Researcher: The target is a DUF4873 domain-containing protein from Streptomyces, possibly just one domain of it, and the binder is an antibody Fv.

Target: MKSYTGNAVVLVNAREIEAEVDMRQHIEYVQVGKDHLPGPTSWDGRLSVPAREGWTIESADQPHLLIGDSAAEFLISGGDPSTGEFTIRGNGAQPF

Starting design: VH: QVQLVQSGGEVKKPGASVKVSCKASGYNSDLFALSWVRQAPGQGLEWMGWIDEVDGETKYAQKVQGRVSMTIDTHTSTANMELRSLRSDDTAVYYCAKVRIYVTRKGRVPGLYVWGQGTTVTVSS VL: DVVMTQSPLSLPVTLGQPASISCRSSQSLVLSNGNSFLSWFQQRPGQSPRRLIYKGSNRSSGVPDRFSGSGSGTDFTLKISRVEAEDVGVYYCMQNVQDPLTFGGGTKVEIK

Predicted starting complex, target first:
Amino acid sequence: MKSYTGNAVVLVNAREIEAEVDMRQHIEYVQVGKDHLPGPTSWDGRLSVPAREGWTIESADQPHLLIGDSAAEFLISGGDPSTGEFTIRGNGAQPF
Amino acid sequence: QVQLVQSGGEVKKPGASVKVSCKASGYNSDLFALSWVRQAPGQGLEWMGWIDEVDGETKYAQKVQGRVSMTIDTHTSTANMELRSLRSDDTAVYYCAKVRIYVTRKGRVPGLYVWGQGTTVTVSS
Amino acid sequence: DVVMTQSPLSLPVTLGQPASISCRSSQSLVLSNGNSFLSWFQQRPGQSPRRLIYKGSNRSSGVPDRFSGSGSGTDFTLKISRVEAEDVGVYYCMQNVQDPLTFGGGTKVEIK
């Protein structure tokens, strides 16, 4: 299980938006015979952006979260666009 | 690779207007923000302004304020810059440059990263 | 306005030798998270500018690794570790911290 707390960038509509995140990875293990093998990964957590960008992010198509050199698409799962404070999720490889 | 292709060079008389177009094409050619920069013969680079089509905001350099208009048509990925009331000191190569907007806690700043080939505008009597 | 001062104005270099170009701003170019908003552009003779470096030290895609940017705050350097013939041209720094965007006066690199 991986986690990341710190600075990130949201990529949307030719914008790079400074963000702060607190993210955790989840790995679902599936049983195949006697073995427990790693199945799909997912990740979720908290995203904070400047408040003026909250509606841009809430309405964006295919926003990506960039941490270091890695980027992944995410979905909004909750939060308040007027404050720029969100909960987000993604499937597959995390960007941390 | 995105490419910016500009309209051809023009010769104008003082007092006329010129419109320079800039079309984005290729991979990742969405055009949401653009800047214009000019270069007089033998001189350095001079910023003219930039447009953010997402927010509908435009900022012009003070030297050209009131004489310039910039637009982007996002459906055709084509931008236009019009400079009116031309003077001889408007003679320059005019470049478009694709903008990536960096949004920080202090504000939004444009980063210029891909440039067009340039359009020579000559203003002479 | 932020004033950008480049030195030297002219830089004759020998092929294969290093070159170094300085850019100084009249104000800090550092914003939040420590990024410096300074770009370097190369303009080869008869061509449009090409971005080499953004945010002080990030090399653009397709730019050879002999180019590097360093510095922060108000003092920045572009280095070419081994000058090649194709590196001839004028190099400009630019701040994008505030409007109006401003460029340095340029540094002309020539092979001697």

Where is the site?

Modeller: It centres on the target strand from Arg15 to Glu20, with Asn13 and Ala14 in the preceding loop, Ser48 to Pro50 nearby, and helical Arg52, Glu53 and Thr56. All structures and binding changes here are computational predictions, not observations. Binder residues carry H: or L: for heavy or light chain, numbered sequentially along each, and target residues have no prefix.

Researcher: What happens with H:Arg100 to Lys and H:Gly107 to Ser?

Modeller: The arginine lies against Glu16 in a salt bridge, and the glycine grazes Arg52. This mutant is expected to be a much weaker binder, with no reliable pose. The shorter lysine may reach Glu16 less well, though the substitutions are not separated.

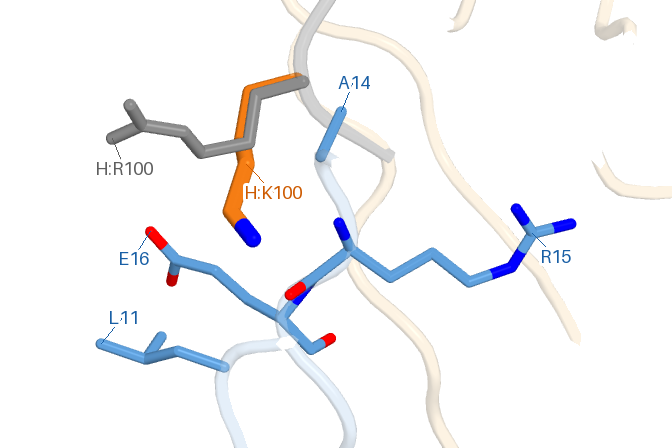
H:Arg100 to Lys near Arg15 and Glu16, with the old side chain gray, the new one orange and target residues blue. These views use one predicted model apiece and draw its polar contacts as dashes; a bond that most other predictions lack is treated as absent in the text.

Researcher: And H:Asp55 to Lys, H:Gly107 to Ser and L:Asp99 to Glu?

Modeller: H:Asp55 forms a salt bridge with Arg15, H:Gly107 brushes Arg52, and L:Asp99 has no lasting contact. The predicted loss is large. With the pose uncertain, contacts cannot show which substitution is responsible.

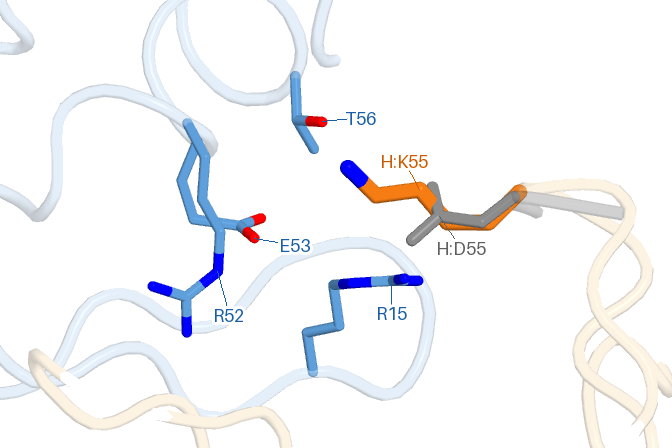
H:Asp55 to Lys, with Arg15, Arg52 and Glu53.

Researcher: What about H:Phe32 to Thr, H:Tyr102 to Thr and H:Arg108 to Asp?

Modeller: The phenylalanine rests on Asn13 and Ala14, the tyrosine on Glu16, and the arginine sits near the similarly charged Arg15 and Arg52. Together the substitutions are expected to hurt badly. No dependable complex emerges, and lost aromatic packing may outweigh any relief of repulsion.

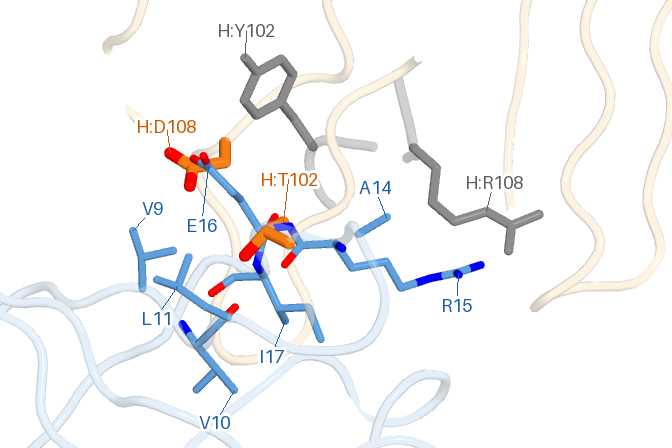
H:Arg108 to Asp and H:Tyr102 to Thr, with Arg15, Glu16 and Ile17.

Researcher: How do H:Arg100 to Pro, H:Thr104 to Pro and L:Ser32 to Gly fare?

Modeller: H:Arg100 pairs with Glu16, H:Thr104 touches Glu18 and makes a backbone hydrogen bond to Arg52, and L:Ser32 hydrogen-bonds to Glu18. A large loss is predicted, without a clear pose. Prolines could distort this heavy-chain loop, CDR-H3, besides removing a salt bridge.

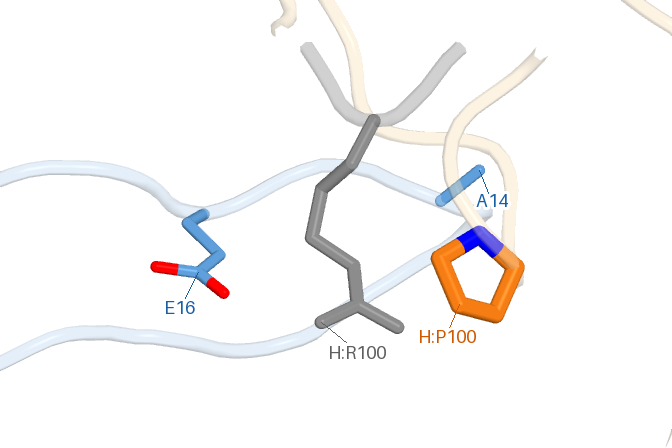
H:Arg100 to Pro, with Ala14 and Glu16.

Researcher: What of H:Val103 to Asn, H:Gly107 to Gln and L:Asn33 to Arg?

Modeller: The valine pairs its backbone with those of Glu16 and Glu18 and nestles against Arg15, Ile17 and Glu53. The glycine skims Arg52, and L:Asn33 hydrogen-bonds to Glu18. Expected binding is far weaker, and placement is uncertain. A polar side chain may suit the spot beside Ile17 poorly.

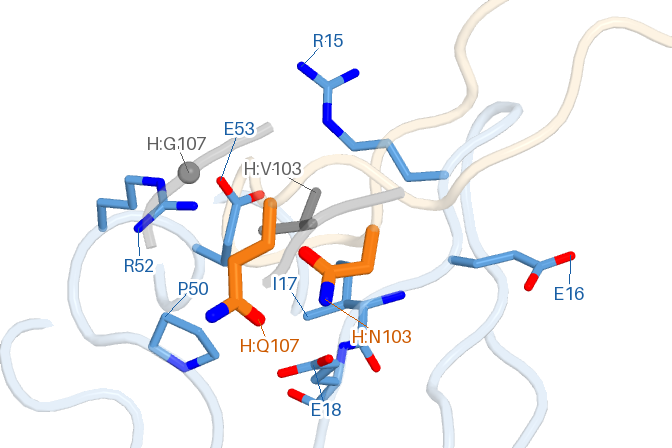
H:Val103 to Asn and H:Gly107 to Gln, with Ile17, Arg52 and Glu53.

Researcher: And H:Tyr102 to Leu with H:Lys106 to Thr?

Modeller: The tyrosine leans on Glu16, while the lysine has no regular partner. This is a predicted loss, though milder than the preceding ones, so the starting design remains the current lead. The pose is unresolved, and leucine may not replace the ring's flat surface.

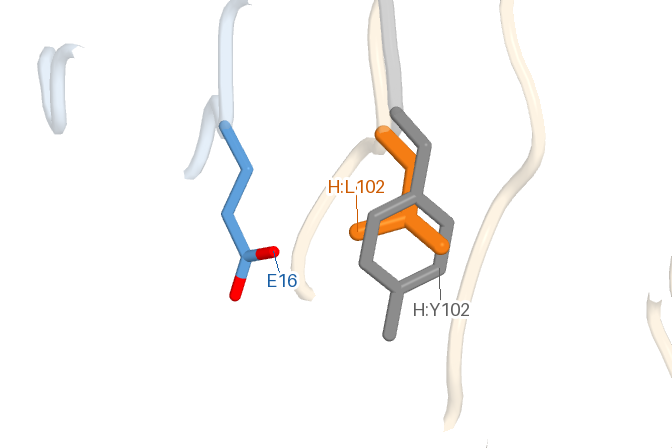
H:Tyr102 to Leu, with Glu16.

Researcher: What about H:Phe32 to His, H:Gly107 to Ser and L:Phe37 to Tyr?

Modeller: H:Phe32 covers Asn13 and Ala14, H:Gly107 just reaches Arg52, and L:Phe37 makes no consistent contact. The mutant is expected to be a stronger binder and becomes the current lead, carrying all three forward. None of the new residues holds a steady target contact, so contacts do not explain the gain.

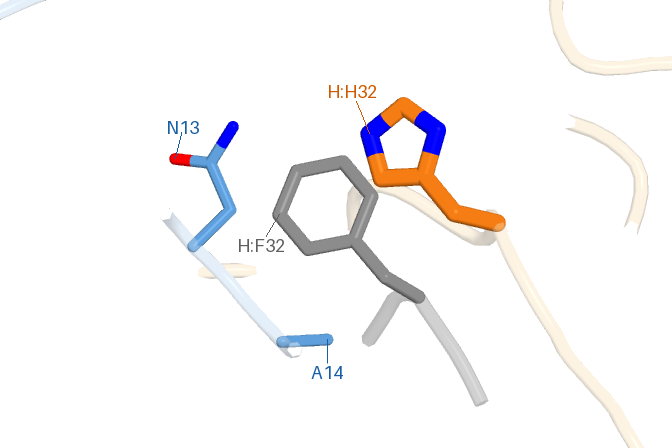
H:Phe32 to His, with Asn13 and Ala14.

Researcher: From there, what do H:Asp55 to Tyr, H:Ile101 to Leu and H:Thr104 to Leu do?

Modeller: The aspartate pairs with Arg15, and the threonine touches Glu18. The isoleucine lies on Arg15, its backbone hydrogen-bonded to those of Ala14 and Glu16. The set is expected to hurt greatly and gives no trustworthy pose. Losing a salt bridge while reshaping nearby packing may loosen the hold on Arg15.

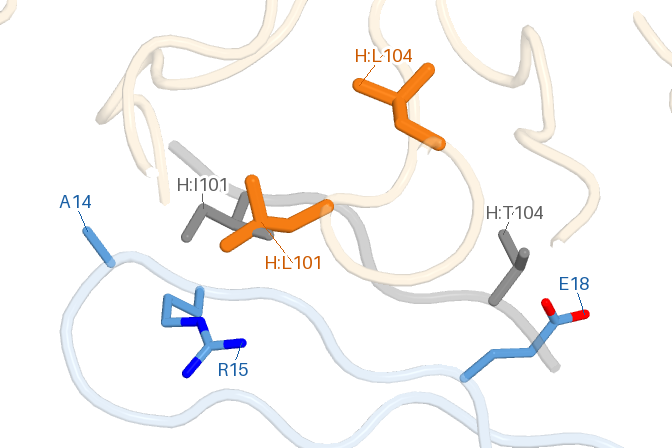
H:Ile101 to Leu and H:Thr104 to Leu, with Ala14, Arg15 and Glu18.

Researcher: And H:Val54 to Thr, H:Val99 to Asn and H:Tyr102 to Arg?

Modeller: H:Val54 meets Arg15, H:Val99 grazes Ala14, and H:Tyr102 rests on Glu16. Predicted binding drops sharply. No settled arrangement appears, perhaps because more polar side chains replace useful packing surfaces.

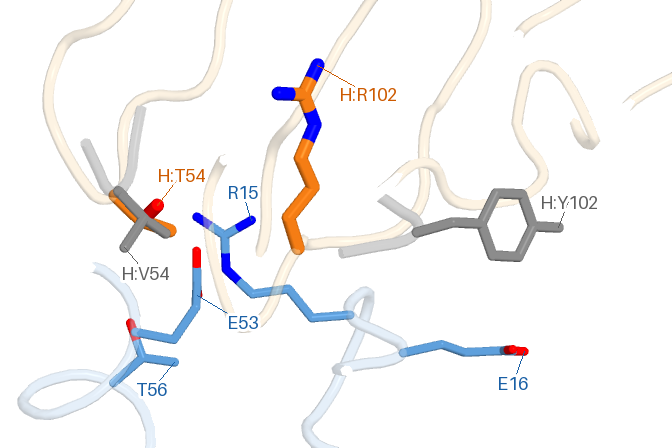
H:Val54 to Thr and H:Tyr102 to Arg, with Arg15, Glu16 and Glu53.

Researcher: What follows from H:Val99 to Ile, H:Ile101 to Arg and H:Arg105 to Met?

Modeller: H:Val99 brushes Ala14, and H:Ile101 holds the strand around Arg15. In the current lead, H:Arg105 hydrogen-bonds to Ser48 and the Val49 backbone and lies against Val49 and Pro50. The result is a large predicted loss with an uncertain pose. Methionine cannot replace arginine's side-chain hydrogen bonds, and the new arginine may repel Arg15.

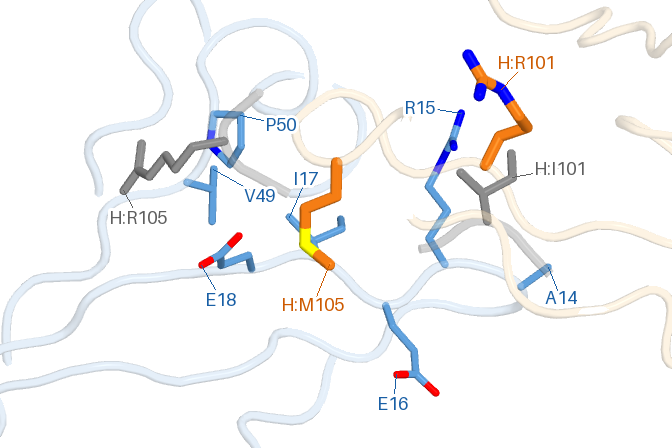
H:Arg105 to Met and H:Ile101 to Arg, with Arg15, Val49 and Pro50.

Researcher: How about H:Asp55 to Lys with H:Arg108 to Ser?

Modeller: The aspartate has its salt bridge to Arg15, and the arginine sits close to positive Arg15 and Arg52. This mutant is expected to be a much stronger binder, and both substitutions enter the current lead.

H:Lys55 forms a salt bridge with Glu53, hydrogen-bonds to the Arg52 backbone and lies along Arg15 despite their like charges. H:Ser108 only skims Arg52 and Glu53, while H:Arg105 gains a backbone hydrogen bond to Arg52. Plausibly the lysine reaches the helix while the serine relieves repulsion. The same lysine features in an earlier large loss with H:Arg108 still present, so its value may depend on context, and neither substitution earns sole credit.

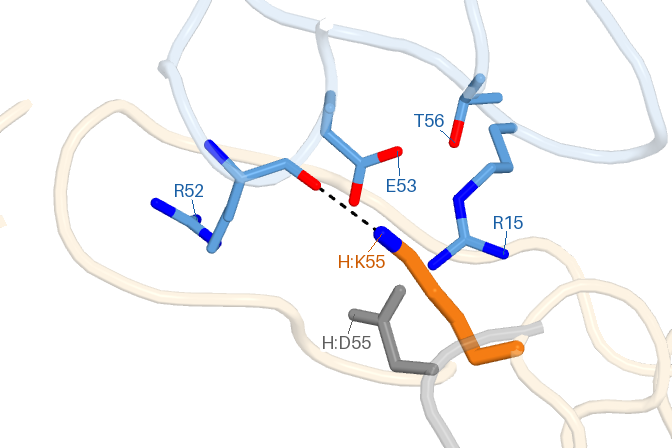
H:Asp55 to Lys, with Arg15, Arg52, Glu53 and Thr56.

Researcher: What happens with H:Asp52 to Ser, H:Ile101 to Val and L:Asn33 to Leu?

Modeller: H:Asp52 forms a salt bridge with Arg15, H:Ile101 presses on that same residue, and L:Asn33 now scarcely reaches Glu18. A steep loss is predicted, with no firm placement. Arg15 probably needs its remaining acidic partner on the binder.

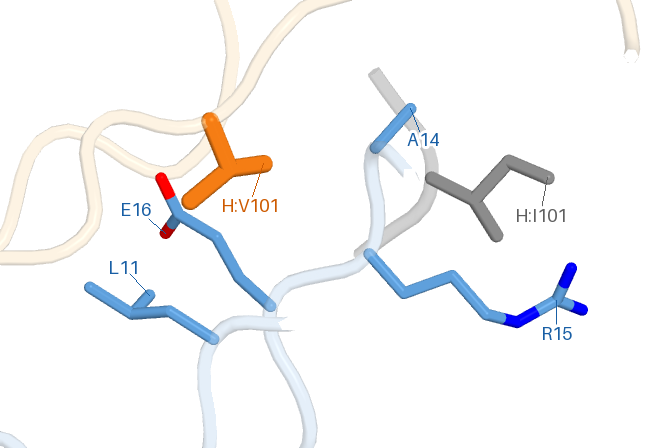
H:Ile101 to Val, with Ala14, Arg15 and Glu16.

Researcher: And H:Asp52 to Trp, H:Ile101 to Val and H:Tyr102 to Ile?

Modeller: The first two engage Arg15, and the tyrosine Glu16. These too are expected to hurt severely, leaving the pose in doubt. Both this mutant and the previous one remove the acid and shorten the isoleucine, so either change could matter.

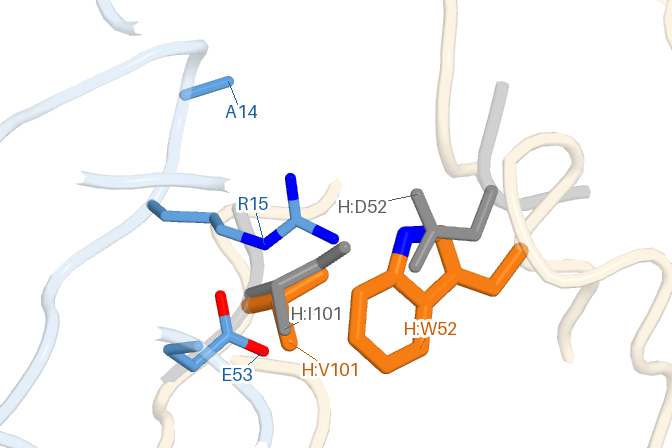
H:Ile101 to Val and H:Asp52 to Trp, with Ala14, Arg15 and Glu53.

Researcher: What of H:His32 to Tyr, H:Thr104 to Arg and H:Arg105 to Phe?

Modeller: The histidine now touches Asn13, and the threonine's backbone bonds to Arg52. H:Arg105 has a salt bridge to Glu20 and hydrogen bonds to Glu18, Ser48, Val49 and Arg52. Much weaker binding is expected. There is no convincing pose, plausibly because phenylalanine cannot sustain that polar network.

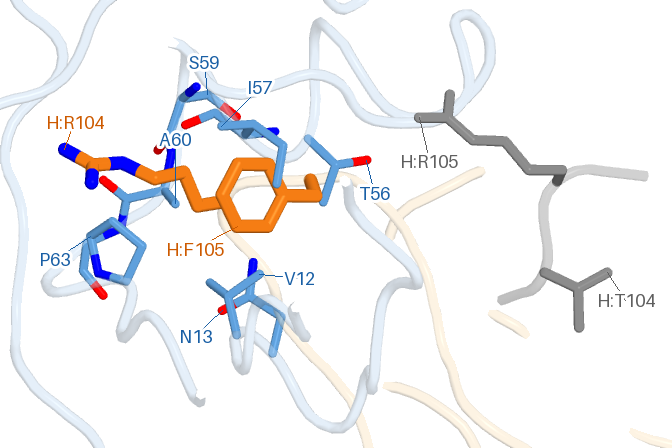
H:Arg105 to Phe and H:Thr104 to Arg, with Asn13, Thr56 and Ile57.

Researcher: How do H:Lys106 to Thr and H:Tyr113 to Glu fare?

Modeller: The lysine only grazes Arg52, and the tyrosine has no stable target contact. Even so, the predicted loss is large. The pose is unreliable and the old contacts explain little, though these residues might support the loop's shape.

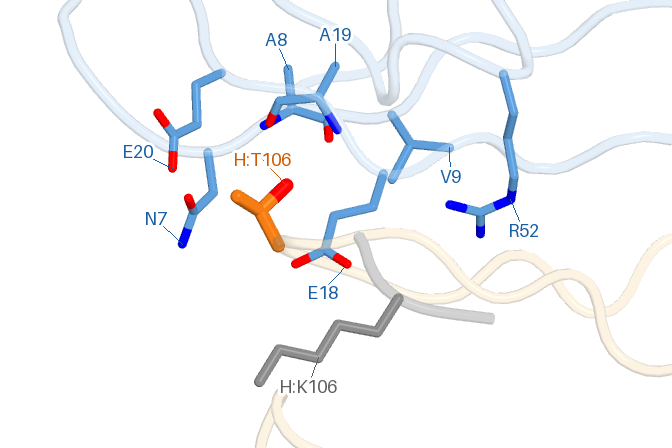
H:Lys106 to Thr, with Glu18, Glu20 and Arg52.

Researcher: What about H:Lys55 to Arg, H:Ile101 to Phe and L:Lys55 to Leu?

Modeller: H:Lys55 contacts Arg15, Arg52 and Glu53, H:Ile101 lines the strand at Arg15, and L:Lys55 forms a salt bridge with Glu16. The mutant is expected to be a far weaker binder and cannot be placed with confidence. Crowding around Arg15 or the lost Glu16 pairing could contribute.

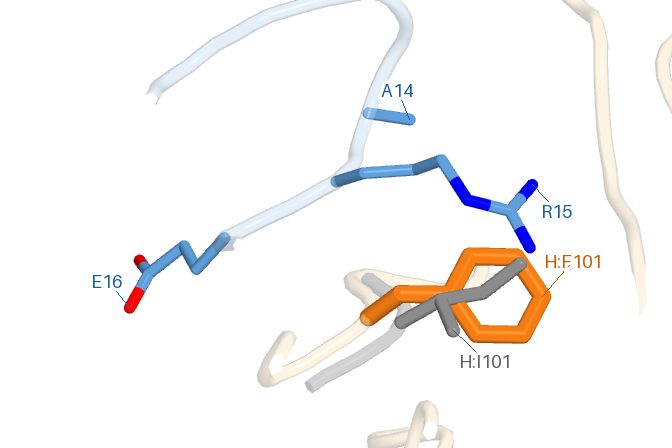
H:Ile101 to Phe, with Ala14, Arg15 and Glu16.

Researcher: Which design comes out best overall?

Modeller: The one combining H:Phe32 to His, H:Asp55 to Lys, H:Gly107 to Ser, H:Arg108 to Ser and L:Phe37 to Tyr. It is expected to be a much stronger binder than the start, with moderate confidence in its modelled interface.

Final design: VH: QVQLVQSGGEVKKPGASVKVSCKASGYNSDLHALSWVRQAPGQGLEWMGWIDEVKGETKYAQKVQGRVSMTIDTHTSTANMELRSLRSDDTAVYYCAKVRIYVTRKSSVPGLYVWGQGTTVTVSS VL: DVVMTQSPLSLPVTLGQPASISCRSSQSLVLSNGNSYLSWFQQRPGQSPRRLIYKGSNRSSGVPDRFSGSGSGTDFTLKISRVEAEDVGVYYCMQNVQDPLTFGGGTKVEIK

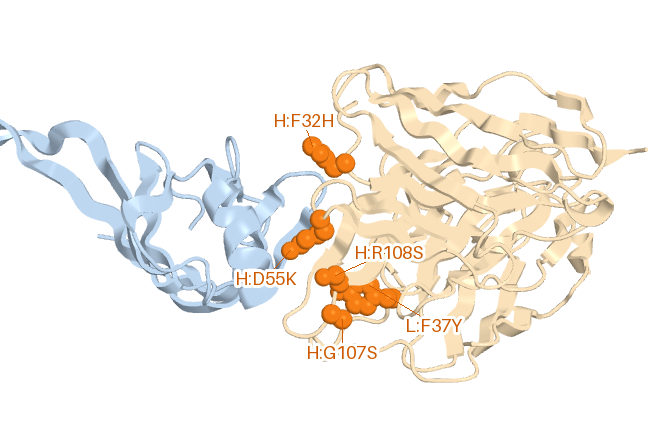
The whole final complex, with the target pale blue, the binder pale orange and side chains that differ from the start as orange spheres.

Researcher: So what does this target want from a binder?

Modeller: The predictions favor a CDR-H3 that pairs backbone to backbone with Ala14, Glu16 and Glu18, using branched hydrophobic H:Ile101 and H:Val103 around aromatic H:Tyr102. They also favor complementary charges: H:Asp52 for Arg15, H:Arg100 and L:Lys55 for Glu16, and H:Arg105 for Glu20, with added hydrogen bonds to Ser48 and Val49. Toward the helix, they prefer H:Lys55 reaching Glu53 together with small, neutral H:Ser108.

They disfavor mutants that put prolines in the loop, alter its packing core or leave Arg15 and Glu16 with fewer partners and nothing in return. Surplus positive charge near Arg15 and Arg52 also seems worth avoiding. Because every mutant combines substitutions, each single-position preference remains an inference.